The target is a NUDIX domain-containing protein from Halosegnis, and the sequence used here may represent just one domain of it. The binding site is a mixed surface of loops and strand, bordered by a short stretch of helix.

Target sequence: MTEPAFDEILPAVAGIVPTTDDRLLFVHNEVFDAWTLPMAAVEPGESLETALQHEVETASGLTADPVELTGVYSNPNVQAVQYELGELVHYVTTCYRCLPVDAPASLDAYPDAELFPIANHPYLGYMQRWLDDGLAAE

The starting design is a minibinder of 91 residues: RRLSEEELEEIAGDDEDKLEFLRILRDAIDERNEQLEEEGRFELDPEVSMEVVEENPGAEVKDLAKILENNFMPGYNKELFDILERKLEEQ

The two are predicted to dock like this:
């Protein structure tokens, strides 16, 4: 048998977390060196919703309430991560839209988190479609 | 698969600098896919990269390589972008 083209296939989750004042939660991701939607690999024993809630809380202190599955993204041309030690992982990522949360008084305790206006936010690269799909589903 | 000259011309329109970028990108993808085939790894679909360029018609040619890089999760395509950078410098 030949060796597999990928070392692993893993589930991941991402979230669209609006605030009641029409901003979105973004996280600066060191691996991607970019602003991203909150996202995480799913750990053993977690539901998708729990993994997202945990990531949002860790990154921003906010409590996410995922209410609608808005897309699943699995194209291996896009969804392939190769880590520095050479491991190649194909992520299957599910995106949820969350209920709007009240904006916190401050995100000072969470330096990698920022709220950007929905109308004016950083380009998200491969996640831009995820955001566009999620916003259009309403 | 290798995109035809006609397909690249359709993407670039009258922008000759973009057309030359697309030719170099096509060659970079072909070179990377030869490596991936030898390694038994997943080969790249060139239409995915070309679609990124099509979806960014207002982008300046000097910015296209970075835009492409941002449209893939990190790591796997690093060698493609290293090859692309090398070929662009040879111009």

All structures and effects on binding described here are computed estimates, and none has been measured.

In the starting model, a binder loop following helix 4 lies along target residues 77 to 82. Binder M73 and P74 form backbone hydrogen bonds with target V78 and Q82, flanked by binder F72 and Y76. Binder N70 and N71 meet the target loop carrying Y123 and Y126, while binder E55 pairs with target R129. Binder F42, D45 and V48 gather around target N77. Each candidate is made from the best design so far, called the baseline, and is compared with it. Mutations always refer to the binder.

If Y76M is tested, it should come out behind the baseline. The tyrosine sits in a loop and rests against target A80, Q82 and L88. Methionine still reaches A80 and L88 but leaves Q82, and binder M73 loses touch with target W130. A flexible chain may cover this patch less well than a flat, rigid ring.

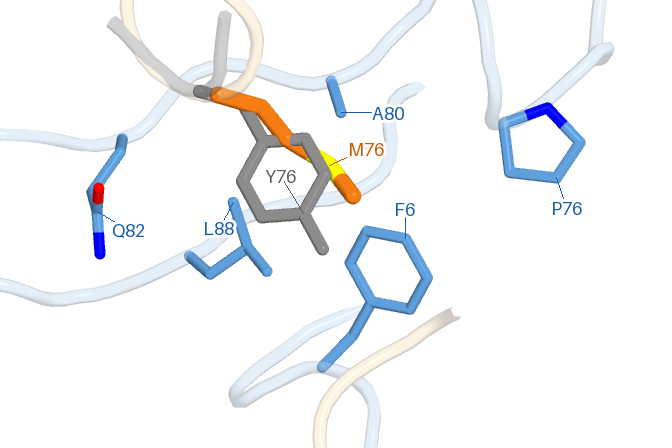
Y76M is shown with target F6, P76, A80, Q82 and L88, with the old side chain gray, the new one orange and the target residues blue. Each close-up shows one of several predicted models, with close polar atoms joined by dashes; the discussion ignores those that don't recur across predictions.

The combination N70S+P74I+G75V is predicted to underperform the baseline by a wide margin. Binder N70 and P74 originally make backbone hydrogen bonds to target Y126 and Q82, but the candidate cannot be placed reliably on the target. Proline restricts a backbone and glycine permits unusual turns, so replacing both with branched residues may distort the loop, although no single mutation can be blamed.

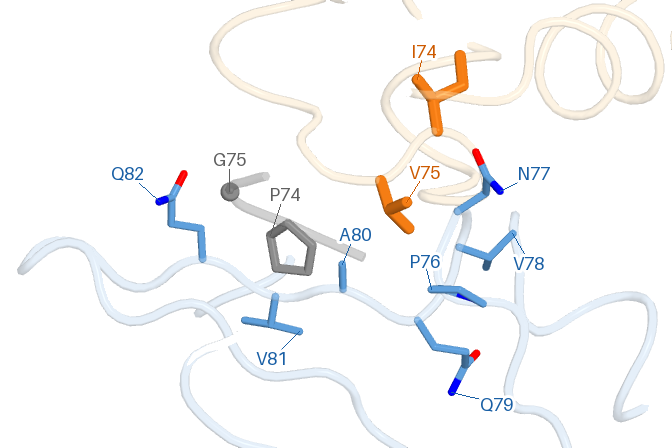
P74I and G75V are laid onto the baseline pose beside target residues P76 through Q82.

R41L+F72W+Y76Q is probably far looser than the baseline, according to the prediction. In the baseline, binder R41 only grazes the target, F72 lies against target N77, and Y76 covers the patch around target L88. With all three loop positions changed, no dependable binding arrangement emerges. Crowding by tryptophan and loss of the tyrosine ring are both plausible causes.

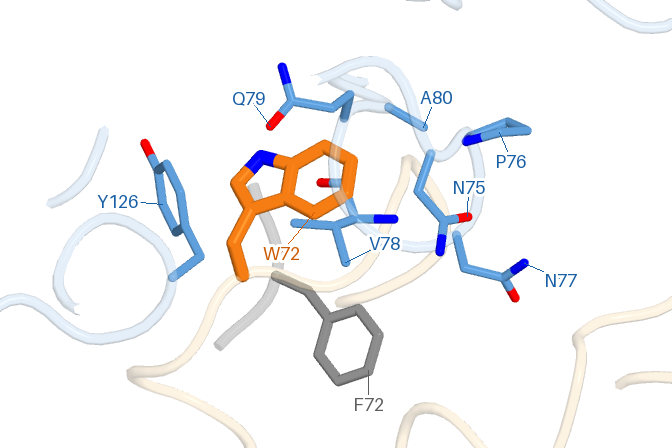
F72W is superimposed on the baseline pose near target N77, V78, Q79 and Y126.

E55R+M73V+P74W is expected to fall far behind the baseline. Its position on the target is uncertain, so only the old contacts offer clues. Arginine in helix 3 puts a positive charge where glutamate paired with target R129. Valine shortens a side chain that reached target Y91 and W130, and tryptophan adds bulk where proline met target F32 and V81. Any of these could contribute.

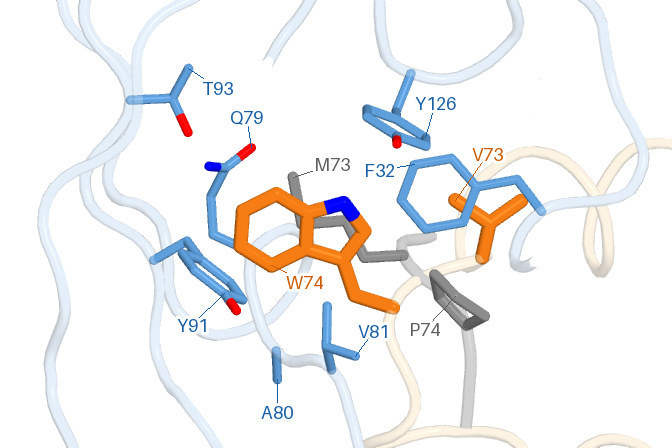
M73V and P74W are overlaid on the baseline pose among target F32, V81, Y91 and Y126.

N70D is predicted to outperform the baseline. This helix 4 residue bonds to target Y126 backbone to backbone, and aspartate keeps that bond. The side chain gains a negative charge with little change in shape, which might suit the local electrostatics, but the contacts do not explain the gain. N70D is carried forward into the new baseline.

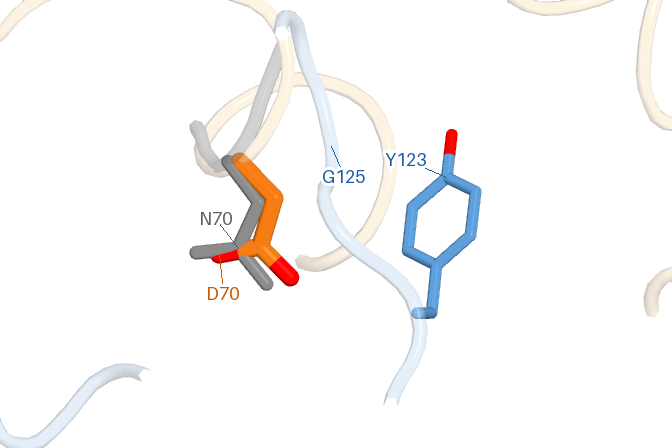
N70D is shown beside target Y123 and G125.

Y76F is probably indistinguishable from the baseline in predicted binding. Removing the hydroxyl gives up the contact with target Q82, while the ring stays on target A80 and L88. Methionine also loses Q82 yet fares worse, which suggests that the six-membered aromatic ring is the useful part of tyrosine. The baseline keeps Y76.

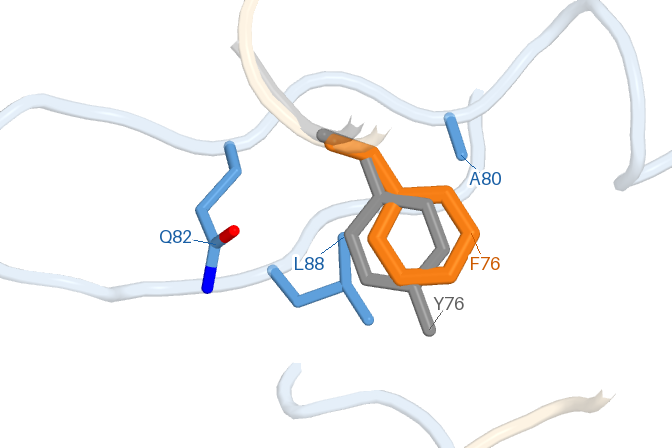
Y76F is shown with target A80, Q82 and L88.

If M73A is tested, it should finish behind the baseline. Alanine preserves the loop's backbone bond to target V78 and still touches target Q79, V81 and Y126, but packing against V78, Y91 and W130 disappears. Binder N71 also leaves target G125. The long methionine side chain appears to fill a largely hydrophobic pocket that a methyl group leaves partly empty.

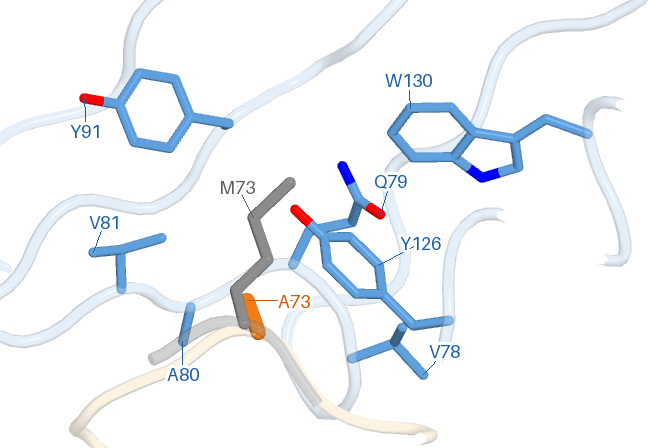
M73A is shown among target V78, Q79, V81, Y91, Y126 and W130.

E16P is computed to match the baseline. The position lies in helix 2, and neither residue makes lasting contact with the target. Proline often disrupts helices because it lacks a backbone amide hydrogen, but no penalty shows here. The mutation is not retained.

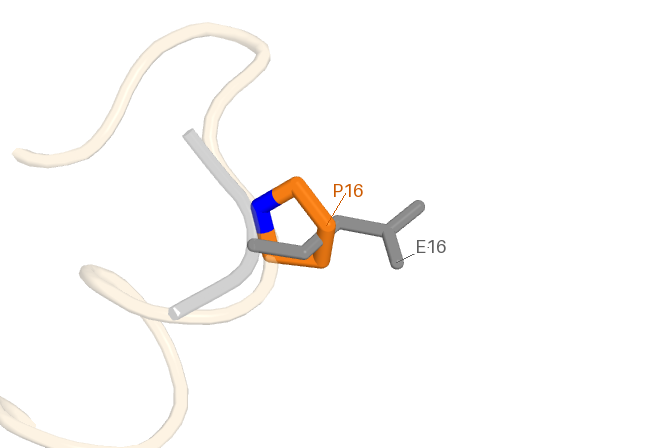
E16P is shown with no target residue close enough to draw.

L44Y+N56Y+Y76H is modelled as much looser than the baseline. Both new loop tyrosines turn glancing contacts into definite ones: Y44 lies against target N77, and Y56 hydrogen bonds to target Y123. Histidine keeps target A80 and L88, trades Q82 for N77, and bonds to the backbone of target P76. Binder P74 gains target Y126, while binder N71 loses target G125. These contacts do not account for so large a decline, though the more polar histidine may suit the patch at L88 poorly. Added contacts alone do not make a better design.

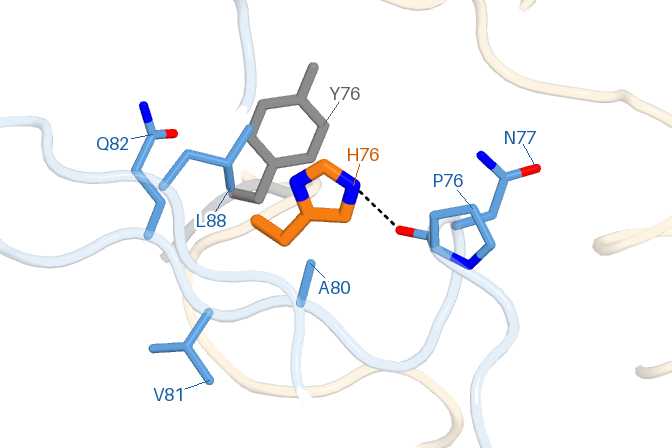
Y76H is shown with target P76, N77, A80, Q82 and L88.

G40Y+F42L+G75L should, on testing, come out far behind the baseline. Both loop glycines merely brush the target, whereas binder F42 nestles against target F6, P76 and N77. The candidate has no trustworthy placement. It may suffer from losing that aromatic packing, from losing the backbone freedom of glycine, or from both.

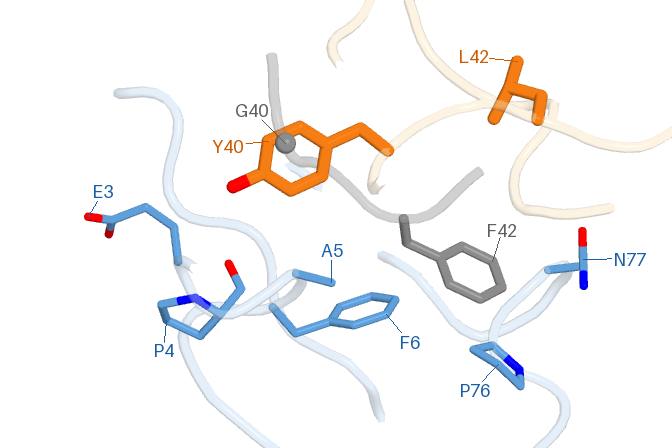
G40Y and F42L are laid onto the baseline pose near target E3, P4, A5, F6, P76 and N77.

The set E55S+F72L+M73S is predicted to underperform the baseline severely. It removes the charge that pairs with target R129, the ring lying on target N77 and V78, and the methionine that fills the pocket. The modelling yields no convincing complex. The result agrees with the cost of M73A, but the three effects cannot be separated.

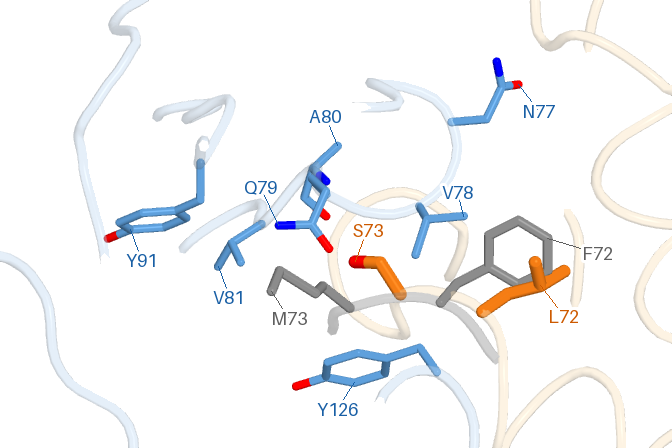
M73S and F72L are overlaid on the baseline pose with target N77, V78, V81, Y91 and Y126.

M73H is probably far looser than the baseline, as modelled. Histidine keeps the backbone bond to target V78 and touches target F32, V81 and Y126, but gives up packing with V78, Q79, Y91 and W130. The disturbance spreads: binder P74 loses target V81 and its backbone bond to Q82, and binder N71 loses target G125. New contacts from binder D70 to target Y123, and from binder N77 to the backbone of target N77, do not compensate. A rigid, polar ring seems to unsettle the loop, which would explain why it costs more than alanine.

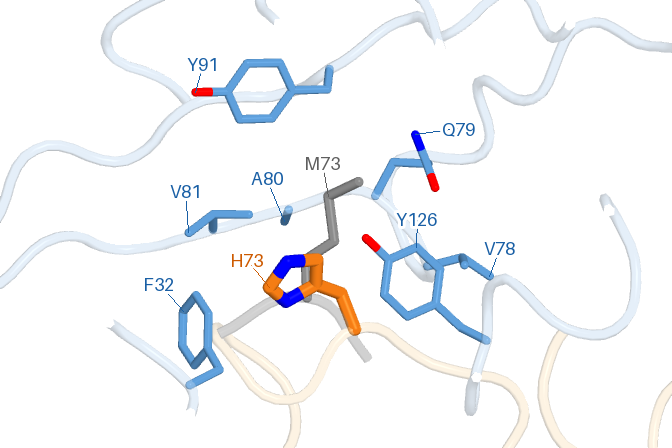
M73H is shown among target F32, V78, Q79, V81, Y91 and Y126.

If E20R is tested, it should come out level with the baseline. This charge reversal is in helix 2, where neither side chain engages the target steadily. As with E16P, distance from the interface probably explains the indifference, and the baseline stays as it is.

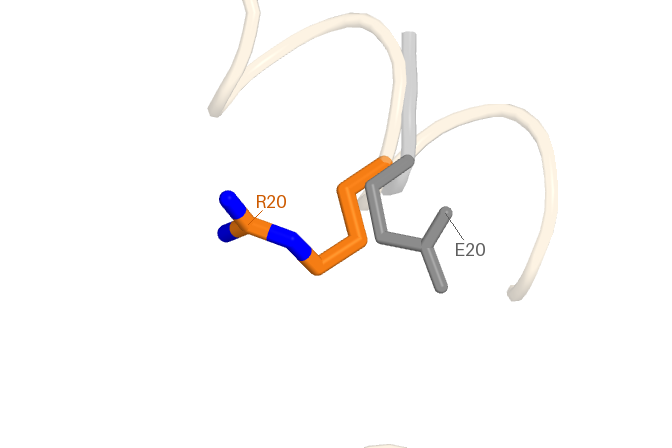
E20R is shown without target residues, since none lies near enough.

V48A is predicted to underperform the baseline. Both valine and alanine touch target N77 from helix 3, so the loss is not evident from the contact partners. The smaller side chain may cover N77 less fully or give less support to neighboring parts of the binder.

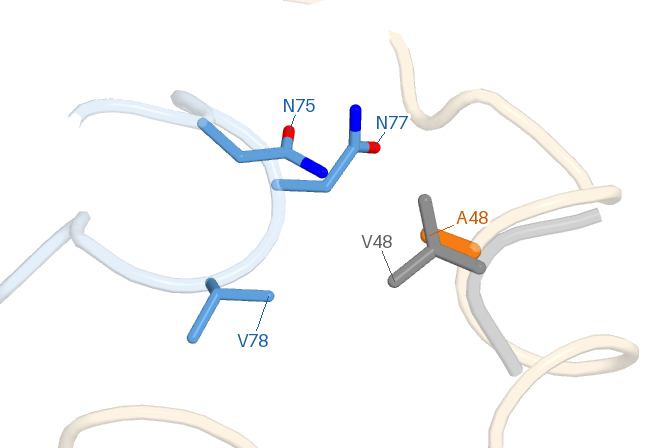
V48A is shown beside target N75, N77 and V78.

N71I is expected to bind more loosely than the baseline. From helix 4, asparagine hydrogen bonds to target Y123 and fits against target G125. Isoleucine has no polar side-chain group and only skims this surface. Binder M73 also loses target W130, and binder P74 loses target V81, suggesting that the small amide helps seat the loop that follows it.

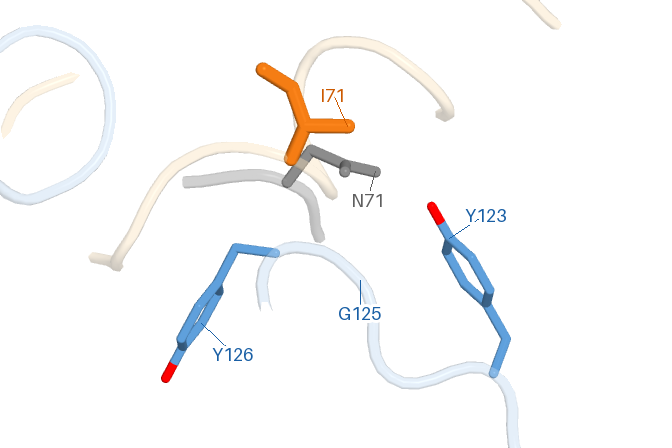
N71I is shown with target Y123, G125 and Y126.

R41L+V48Y+N56T should trail the baseline if tested. In the current baseline, binder R41 forms a salt bridge with target D7, bonds to the backbone of target A5 and leans on target L88. Leucine, shorter and uncharged, keeps none of this. Tyrosine at position 48 meets target V78 instead of N77, and threonine loses a faint contact with target Y123. Binder F72 and P74 also part from target V78 and V81, respectively. Losing the arginine is a plausible cause, but it is never tested alone.

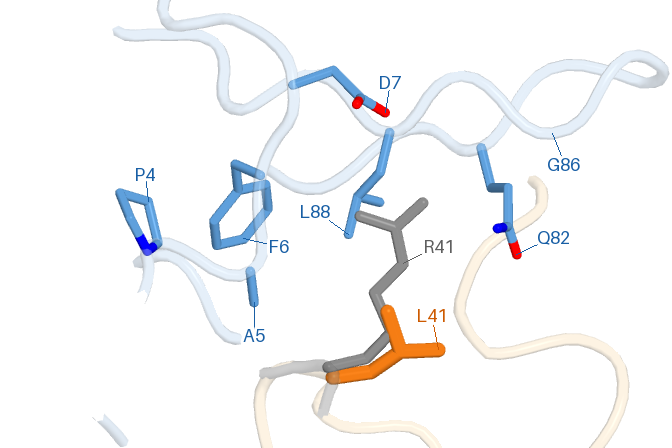
R41L is shown near target P4, A5, D7, G86 and L88.

The combination F42Y+N71H+Y76E is computed to fall far short of the baseline. No reliable bound structure is available to explain it. The mutations add a hydroxyl to the ring beside target F6, replace the amide that bonds to target Y123, and bring a negative charge to the nonpolar side chains of target A80 and L88. Each is a possible mismatch.

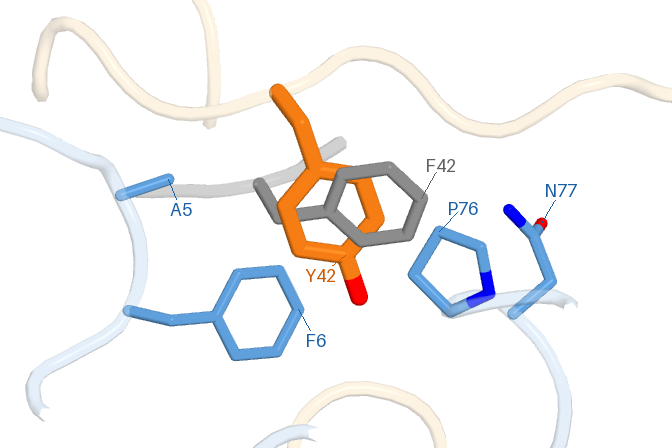
F42Y is shown with target A5, F6, P76 and N77.

E37K+A65K+Y76F is probably tighter than the baseline, according to the prediction. Positions 37 and 65, in helices 2 and 4, have no persistent target contact before or after. Phenylalanine again keeps target A80 and L88 while releasing Q82, and binder F42 gains a backbone hydrogen bond with target A5. Because Y76F alone is neutral, the lysines probably contribute, by themselves or together with it. Their positive charge may complement this acidic target at a distance, or subtly adjust the binder's fold. All three mutations enter the baseline.

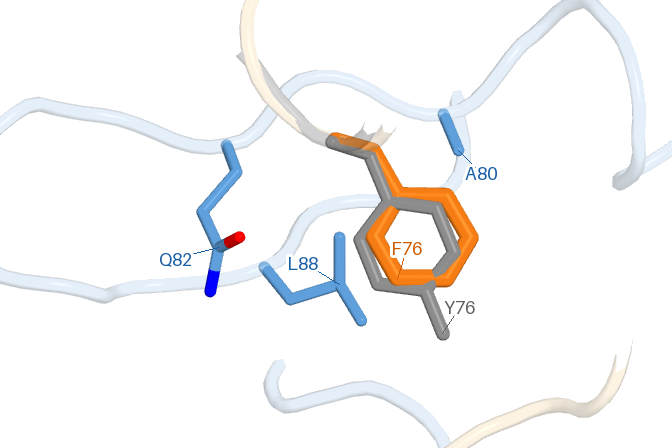
Y76F is shown against target A80, Q82 and L88.

If P74G is tested, it should come out behind the baseline. Proline rests on target F32 and makes a backbone bond to target Q82, whereas glycine retains only fleeting contact. Binder M73 loses target W130, and a new bond from binder N77 to the backbone of target N77 does not make up the difference. Proline probably supplies both a packing surface and the stiffness that aligns the loop.

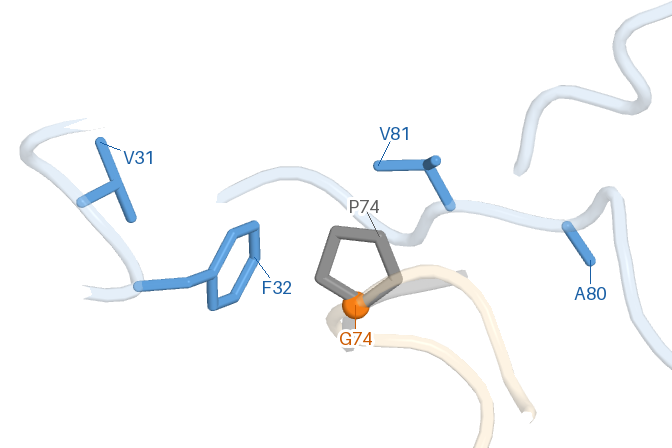
P74G is shown near target V31, F32, A80 and V81.

The best design overall carries E37K+A65K+N70D+Y76F. It is predicted to be far better than the starting design, and its interface is modelled with confidence.

Final sequence: RRLSEEELEEIAGDDEDKLEFLRILRDAIDERNEQLKEEGRFELDPEVSMEVVEENPGAEVKDLKKILEDNFMPGFNKELFDILERKLEEQ

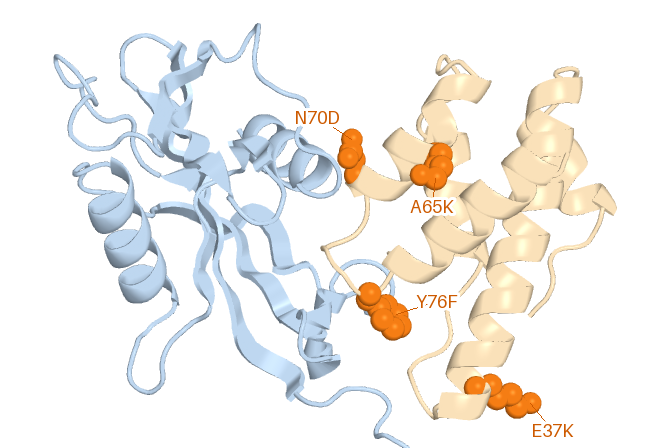
The final complex is shown with the target pale blue, the binder pale orange and the side chains that differ from the start as orange spheres.

For this target, the predictions favor a binder loop that pairs its backbone with target V78 and Q82 while presenting well-fitted nonpolar side chains. Binder position 73 does best with a long, flexible methionine reaching toward target Y126 and W130, position 74 with proline against target F32, and position 76 with phenylalanine or tyrosine over target A80 and L88. Just before the loop, aspartate is preferred to asparagine at binder position 70, and asparagine at 71 provides a hydrogen bond to target Y123.

Around this core, valine is favored over alanine at binder position 48. The best model also keeps binder F42, D45 and F72 around target N77, binder R41 paired with target E3 and D7, and binder E55 paired with target R129, though none of these is tested in isolation. Lysines at binder positions 37 and 65 are favored as part of a combination, while the changes tried at 16 and 20 make little difference. The predictions argue against shortening the binder's M73 or replacing it with a polar ring, loosening its loop with glycine at 74, making 71 hydrophobic, and giving up the six-membered ring at 76.